# Tuning an antibody against a PqqD family chaperone

The target is the HPr-rel-A system PqqD family peptide chaperone from Sphingomonas.

Target sequence: MAPLPHFRAEPYAVHPVIATADDMTLLFHRASGETHLLAAPMPDMLELLGEAPDTAAGLTARLCDRLGIAVDEEAGTVVSHRLAELEAAGLVWRD

Starting antibody Fv, with each chain numbered sequentially: VH: QVQLVESGGGLVQPGGSLRLSCAASGLTISRQDMNWVRQAPGKGLEWVSVIFKSGNTNYADSVKGRFTISRHNSKNTLYLEMNSLRPEDTAVYYCARLNKLFKYAMDVWGQGTTVTVSS VL: DIQLTQSPSSLSASVGDRVTITCQASQDIKKFLNWYQQKPGKAPKLLIYDASRLRTGVPSRFSASGSGTDFTFTISSLQPEDIATYYCQHGHFGSSSPVTFGGGTKVEIK

Here is the predicted structure of the unmutated complex.
């Protein structure tokens, strides 16, 4: 059985945050030179991974706890889709 | 199981007041973005108000200044205080959770409570 | 404020027919659009979120697509239990944006 991948992000201090409004974050990604407009739950996901890397399942549990939402298979599916989007944007990577 | 149960509806005369309650189980009201949505007889869904996790509130123009959304964290209950009621406020009132994980969809709804405003 | 215009307001179709409902936003809302089913006398039920993602337990005959201003909801093969009114909904951006619903589309069997 292969070990599950751990996803990582830089702490927010590494990425200049240009603006926030409720659950929207305008973030400048220094390495790529791109500006990202991130909707919930992506800013929370980046913050959590910046504090400690985790598997998709572990991140789902931490995110659901922060949002006050029950952990279930559907939440895991949504988190996996958001991780793929963040990974494609270069904001998250796996080891 | 997440459940929302509305109560407090009834018949009230124009200009009257009413307070609706929404009791939650399986979720913590103070950690959610909670909404009231109404539906007049034979009509579509109309958003009424939101209280965000932060405590910030917002209202539809049609109710602004007359309705107040609030919550009681230790009772795990959402409220809608309705004043200066008009016949056009007649509707089934639902409470619903706005879920940030699902791009601000309302994934949990109560079954509604009926408010009738008539003389 | 964002307005959502659903079309048609009602339709009748036969069992097995493909049903298409559209929702048009007054401005670019990216993929922040969701779809609900409401059966008579019941609360709305979330079917699709994020413009195209099916909720767990929703039958695969339901689908949706779109981004920006033009969105489509489809029932590939209408079943008797699909008699309902369908609503599109936009969630807010920022602290002051309201939740907005489309006007609804009533679907009936011929």
């Amino acid at each position: 059985m292969a070990p599950l991948p751990h996803f990582r992000a830089e702490p927010y201090a590494v990425h200049p945050v240009i603006a926030t409004a409720d659950d929207m974050t305008l973030l400048f990604h220094r390495a790529s030179g791109e500006t990202h407009l991130l909707a919930a739950p992506m800013p929370d996901m980046l913050e959590l991974l910046g504090e400690a890397p985790d598997t998709a399942a572990g991140l789902t549990a931490r995110l659901c706890d922060r949002l006050g939402i029950a952990v279930d298979e559907e939440a895991g599916t949504v988190v996996s889709h958001r991780l793929a989007e963040l990974e494609a944007a270069g904001l998250v990577w796996r080891d | 199981q997440v459940q929302l149960v509305e109560s407090g509806g009834g018949l009230v005369q124009p200009g009257g007041s009413l307070r609706l309650s929404c009791a939650a189980s399986g979720l913590t009201i103070s950690r959610q973005d909670m909404n009231w949505v109404r539906q007049a007889p034979g009509k579509g869904l109309e958003w009424v108000s939101v209280i965000f996790k932060s405590g910030n509130t917002n209202y539809a123009d049609s109710v602004k200044g007359r309705f107040t959304i609030s919550r009681h964290n230790s009772k795990n209950t959402l409220y809608l205080e309705m004043n200066s009621l008009r016949p056009e406020d007649t509707a089934v009132y639902y409470c619903a959770r706005l879920n940030k994980l699902f791009k601000y969809a309302m994934d949990v709804w109560g079954q509604g409570t009926t408010v009738t405003v008539s003389s | 404020d964002i307005q959502l215009t659903q079309s048609p307001s009602s339709l009748s179709a036969s069992v097995g027919d493909r049903v298409t409902i559209t929702c048009q936003a007054s401005q670019d809302i990216k993929k922040f659009l969701n779809w609900y089913q409401q059966k008579p006398g019941k609360a709305p039920k979330l079917l699709i979120y994020d413009a195209s993602r099916l909720r767990t337990g929703v039958p695969s005959r339901f689908s949706a697509s779109g981004s920006g201003t033009d969105f489509t909801f489809t029932i590939s093969s209408l079943q008797p239990e699909d008699i309902a009114t369908y609503y599109c909904q936009h969630g807010h951006f920022g602290s002051s944006s309201p939740v907005t619903f489309g006007g609804g589309t009533k679907v009936e069997i011929k």

Every structure and outcome here is computed, so each verdict is a model's judgment of the interface and not a laboratory measurement.

## The heavy CDR3 loop and target V78

What happens when heavy R97S is paired with heavy F102Y?

Prediction: affinity is expected to fall sharply. In the starting design, heavy F102 rests against E74 and V78 on a target helix, while heavy R97 only grazes target G68 and I69. The model cannot place this candidate reliably, and neither mutation can be blamed alone.

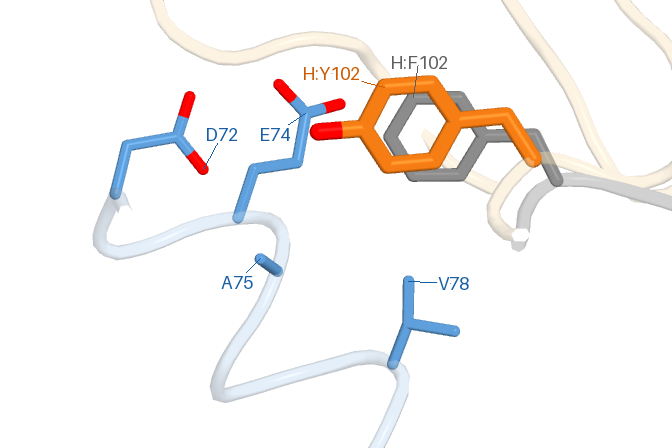
Heavy F102Y near target D72, E74, A75 and V78, with the old side chain gray, the new one orange and target residues blue. The close-ups each come from a single predicted structure, whose polar contacts are dashed; the text counts only contacts that most of the models share.

What about heavy R97Y with heavy F102D?

Prediction: the candidate is far less likely to bind, by the model. No dependable pose emerges. Aspartate would replace a nonpolar ring with a negative charge beside target E74, a plausible penalty, though losing the arginine may also matter.

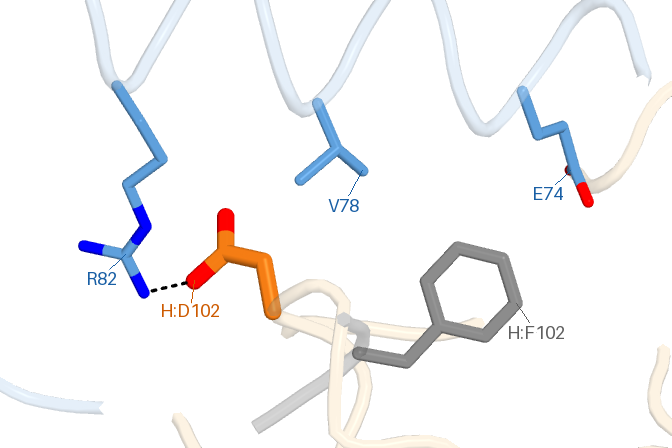
Heavy F102D with target E74, V78 and R82.

How does heavy F102H fare alone?

Prediction: it is expected to reduce affinity. The binding pose is again uncertain. Histidine keeps a ring but is smaller and more polar, which suggests that the surface around target V78 prefers a hydrophobic partner. The starting design remains the incumbent.

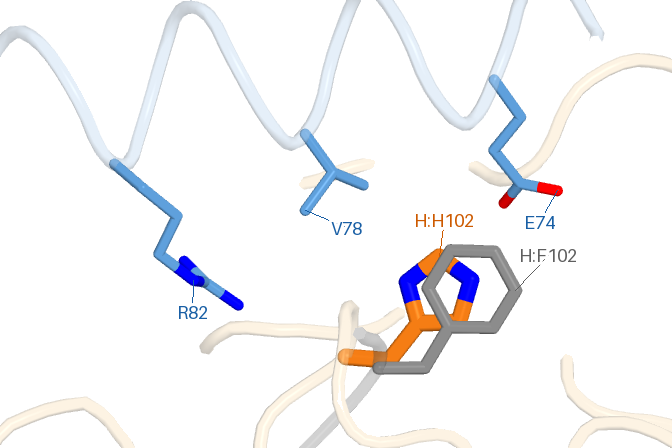
Heavy F102H beside target E74, V78 and R82.

## The acidic loop at target D22 and D23

What do heavy K100N and heavy Y104R do together?

Prediction: they are expected to enhance affinity, and both pass into the new incumbent. The salt bridge to target D23 changes hands. Heavy position 100 gives it up while still touching target A40, and heavy R104 forms one where tyrosine offered a hydrogen bond.

Heavy F52, S54 and N56 also pick up target D22, while losses include the salt bridge from heavy R31 to target D65. Fuller engagement of the acidic loop may explain the gain, but the credit belongs to the pair.

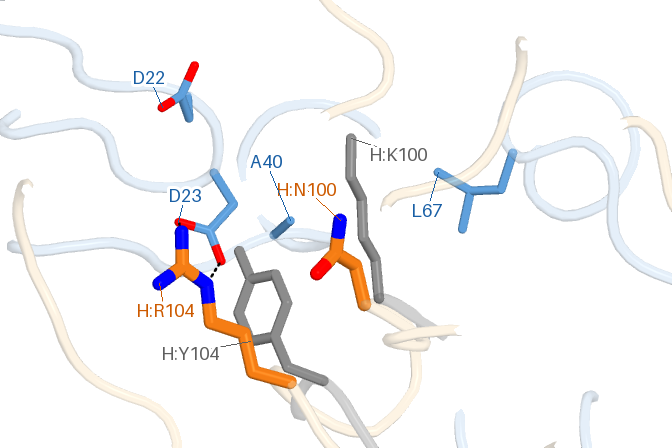
Heavy K100N and Y104R with target D22, D23, A40 and L67.

## Nonpolar contacts and their neighbors

How does heavy F102Y do by itself on this incumbent?

Prediction: modelled affinity drops steeply. Tyrosine still lies against target E74 and V78, and even adds a hydrogen bond to E74, so the contacts do not explain the loss. Perhaps stripping water from the hydroxyl costs more than that bond repays.

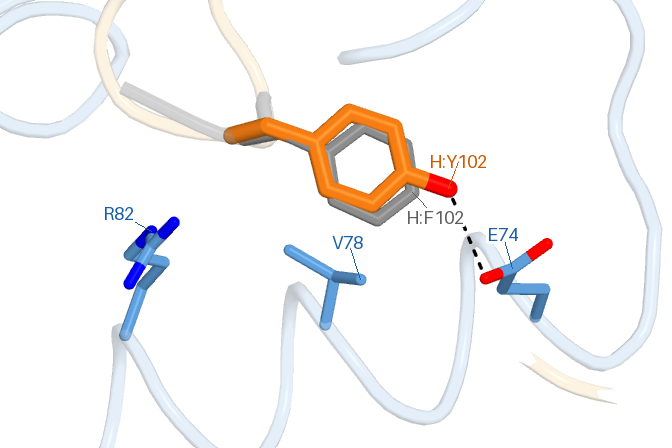
Heavy F102Y alongside target E74, V78 and R82.

What if two phenylalanines become valines, through heavy F102V and light F93V?

Prediction: binding becomes much less likely, by the model. The incumbent's heavy F102 covers target E74 and V78, and its light F93 meets target M24. The candidate has no trustworthy pose. Valine is hydrophobic but may be too short at either site or both.

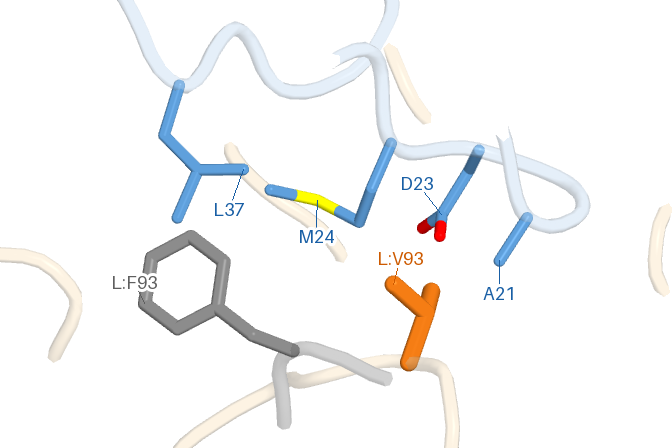
Light F93V, laid onto the incumbent's pose, with target A21, D23, M24 and L37.

Does heavy R97K, which keeps the positive charge, change anything?

Prediction: affinity is expected to decline. Both side chains merely brush target I69, leaving no explanation in the contacts. Arginine might help support the antibody's own loop.

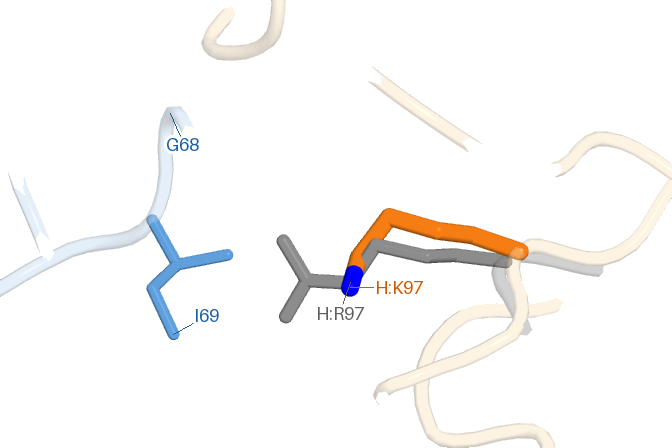
Heavy R97K near target G68 and I69.

What does heavy L101V do?

Prediction: it is expected to reduce affinity greatly. Heavy L101 nestles among target P41, I69 and A75, and its backbone hydrogen bonds to target R82. With valine, the model finds no convincing arrangement. The shorter side chain, branched close to the backbone, probably fits this nonpolar patch poorly.

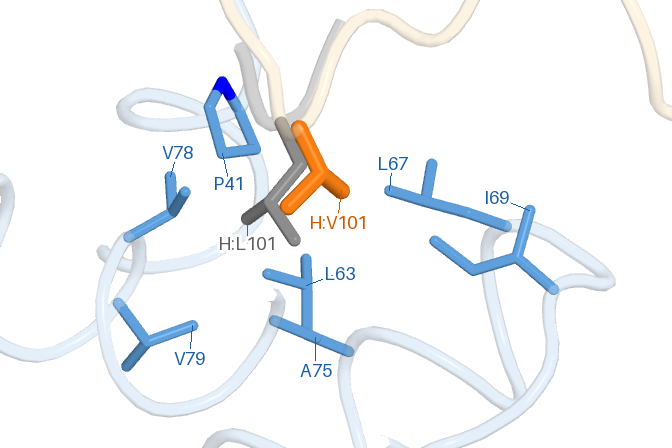
Heavy L101V amid target P41, L63, L67, I69, A75, V78 and V79.

## Around target A40 and R82

What follows from heavy N100K combined with light F32I?

Prediction: this candidate is more likely to bind, by the model, and becomes the incumbent. The restored lysine touches target D23 as well as A40, though without a salt bridge. Light position 32 makes no lasting target contact before or after. A positive charge near the acidic loop seems favorable, but the two mutations are not tested apart.

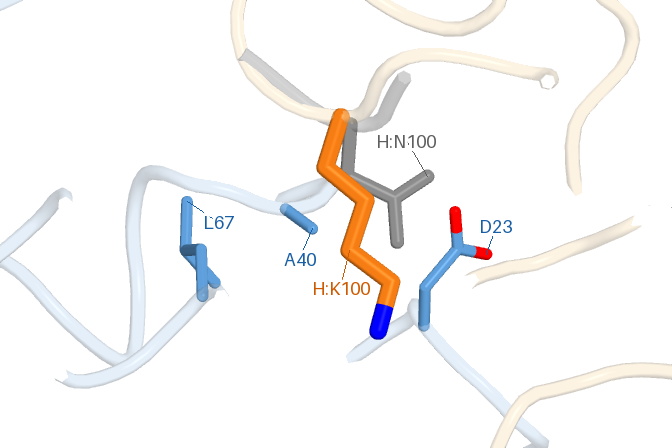
Heavy N100K with target D23, A40 and L67.

How do heavy K103A and light R53L fare as a pair?

Prediction: computed affinity goes down. Heavy K103 lies against target R82, despite their like charges, and forms a salt bridge with target E85. Alanine loses the bridge and scarcely reaches R82. Light L53 still touches target H81 but lacks arginine's hydrogen bond to it. Either lost polar interaction could contribute.

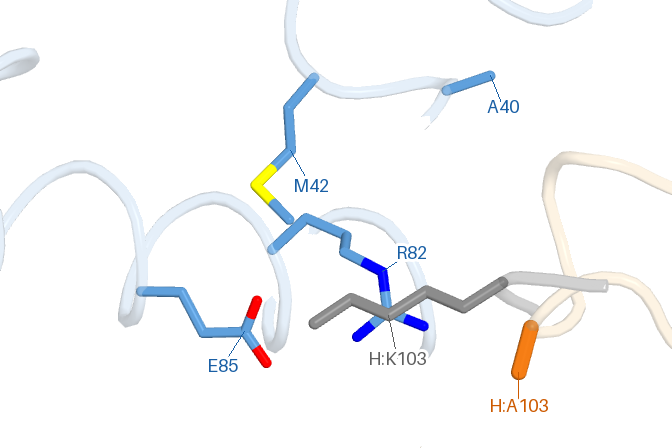
Heavy K103A with target A40, M42, R82 and E85.

## The light CDR3 loop and target M24

What does a larger ring do, in light F93W?

Prediction: it is expected to enhance affinity, and the candidate takes over as incumbent. Tryptophan keeps phenylalanine's contacts with target M24 and A39 and extends to D22. Salt bridges appear from heavy K100 to target D23 and from heavy R104 to target D22, and the light G94 backbone hydrogen bonds to D22.

Heavy F52 and N56 let go of target D22 in exchange. The broader ring may therefore help both by covering more surface and by settling the acidic loop against the heavy chain's positive charges.

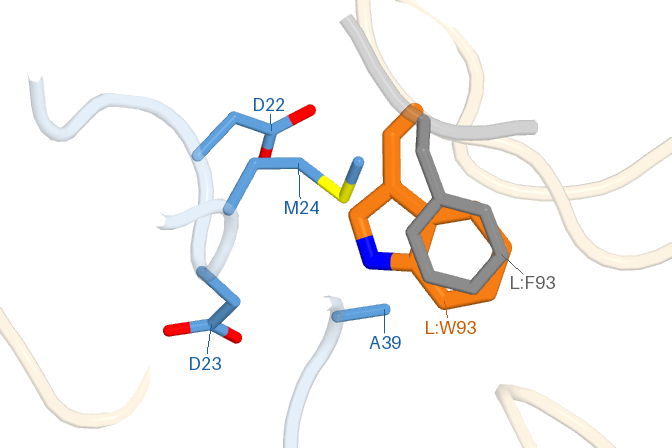
Light F93W with target D22, D23, M24 and A39.

## The heavy loops and the target's charged residues

What happens with heavy K103A alone?

Prediction: a large loss of affinity is expected. Alanine cannot pair with target E85 and only skims target A39, A40 and R82. The salt bridges from heavy K100 to target D23 and heavy R104 to target D22 also vanish. Lysine seems to be worth any repulsion from R82, perhaps because it helps position the whole loop.

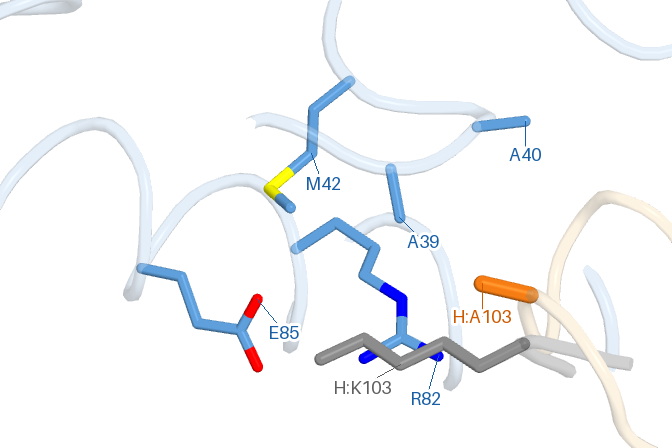
Heavy K103A among target A39, A40, M42, R82 and E85.

And if heavy R31K accompanies heavy K103A?

Prediction: the model rates binding far less likely than for the incumbent. Heavy position 31 loses its hydrogen bond to the target D65 backbone and just grazes L67 and G68, while the bridge to target E85 disappears again. Since heavy K103A alone does comparable predicted harm, the effect of heavy R31K is unclear.

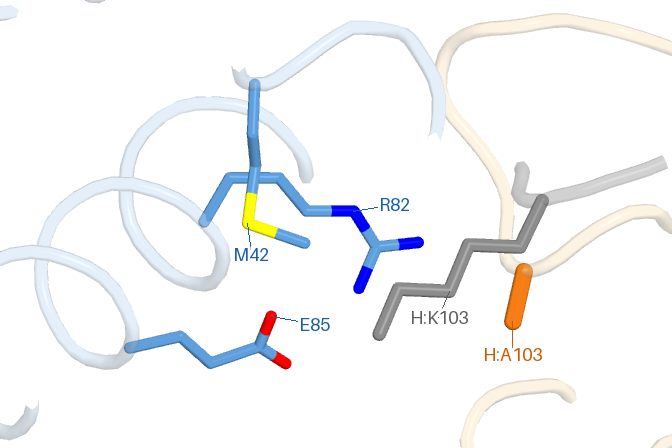
Heavy K103A beside target M42, R82 and E85.

What is the effect of heavy L98A?

Prediction: it is expected to reduce affinity. Neither leucine nor alanine holds a steady contact with the target, yet heavy L101 loses target V78, and heavy K100 and R104 each lose a salt bridge to the acidic loop. Other contacts form, including heavy F52 and N56 with target D22, but apparently do not compensate. The leucine may shape the loop from within.

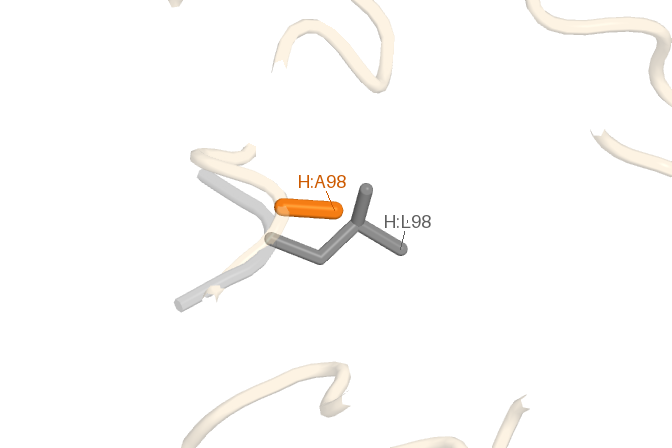
Heavy L98A, with no target residue close enough to draw.

How does heavy K103A with light R53L behave now that light W93 is present?

Prediction: modelled affinity falls a long way. As before, the bridge to target E85 and the hydrogen bond to target H81 are lost. So are two acidic loop salt bridges that arrived with light W93, and the heavy L101 backbone bond to target R82. This incumbent may simply have more to lose.

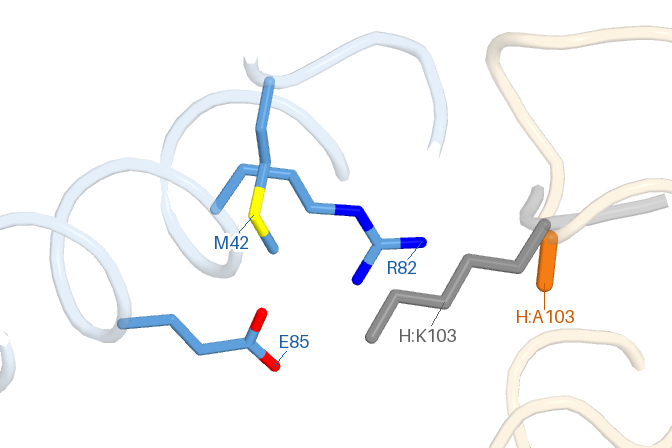
Heavy K103A near target M42, R82 and E85.

## The whole interface

The best design is the light F93W candidate, which is predicted to bind far better than the start. It carries heavy Y104R, light F32I and light F93W, with heavy position 100 back at its original lysine.

Final sequence: VH: QVQLVESGGGLVQPGGSLRLSCAASGLTISRQDMNWVRQAPGKGLEWVSVIFKSGNTNYADSVKGRFTISRHNSKNTLYLEMNSLRPEDTAVYYCARLNKLFKRAMDVWGQGTTVTVSS VL: DIQLTQSPSSLSASVGDRVTITCQASQDIKKILNWYQQKPGKAPKLLIYDASRLRTGVPSRFSASGSGTDFTFTISSLQPEDIATYYCQHGHWGSSSPVTFGGGTKVEIK

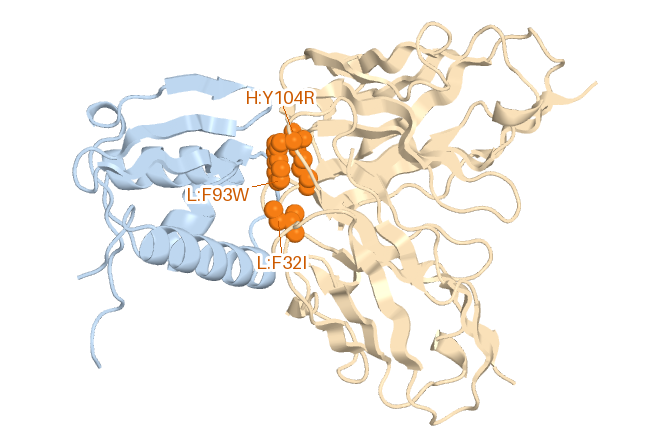
The final complex, with the target pale blue, the antibody pale orange and side chains that differ from the start as orange spheres.

The predictions favor a nonpolar center flanked by complementary charges. Against target A75 and V78, keep leucine at heavy 101, and against E74 and V78, phenylalanine at heavy 102. Face target D22 and D23 with positive side chains at heavy 100 and 104, and target E85 with lysine at heavy 103. At light 93, a broad tryptophan ring is favored across target D22, M24 and A39.

The model disfavors smaller or more polar replacements in the center, even one that adds a hydrogen bond, as well as trimming heavy K103 to alanine. It also prefers to keep heavy R97 and L98: they hardly meet the target, yet the single mutation tried at each lowers predicted affinity.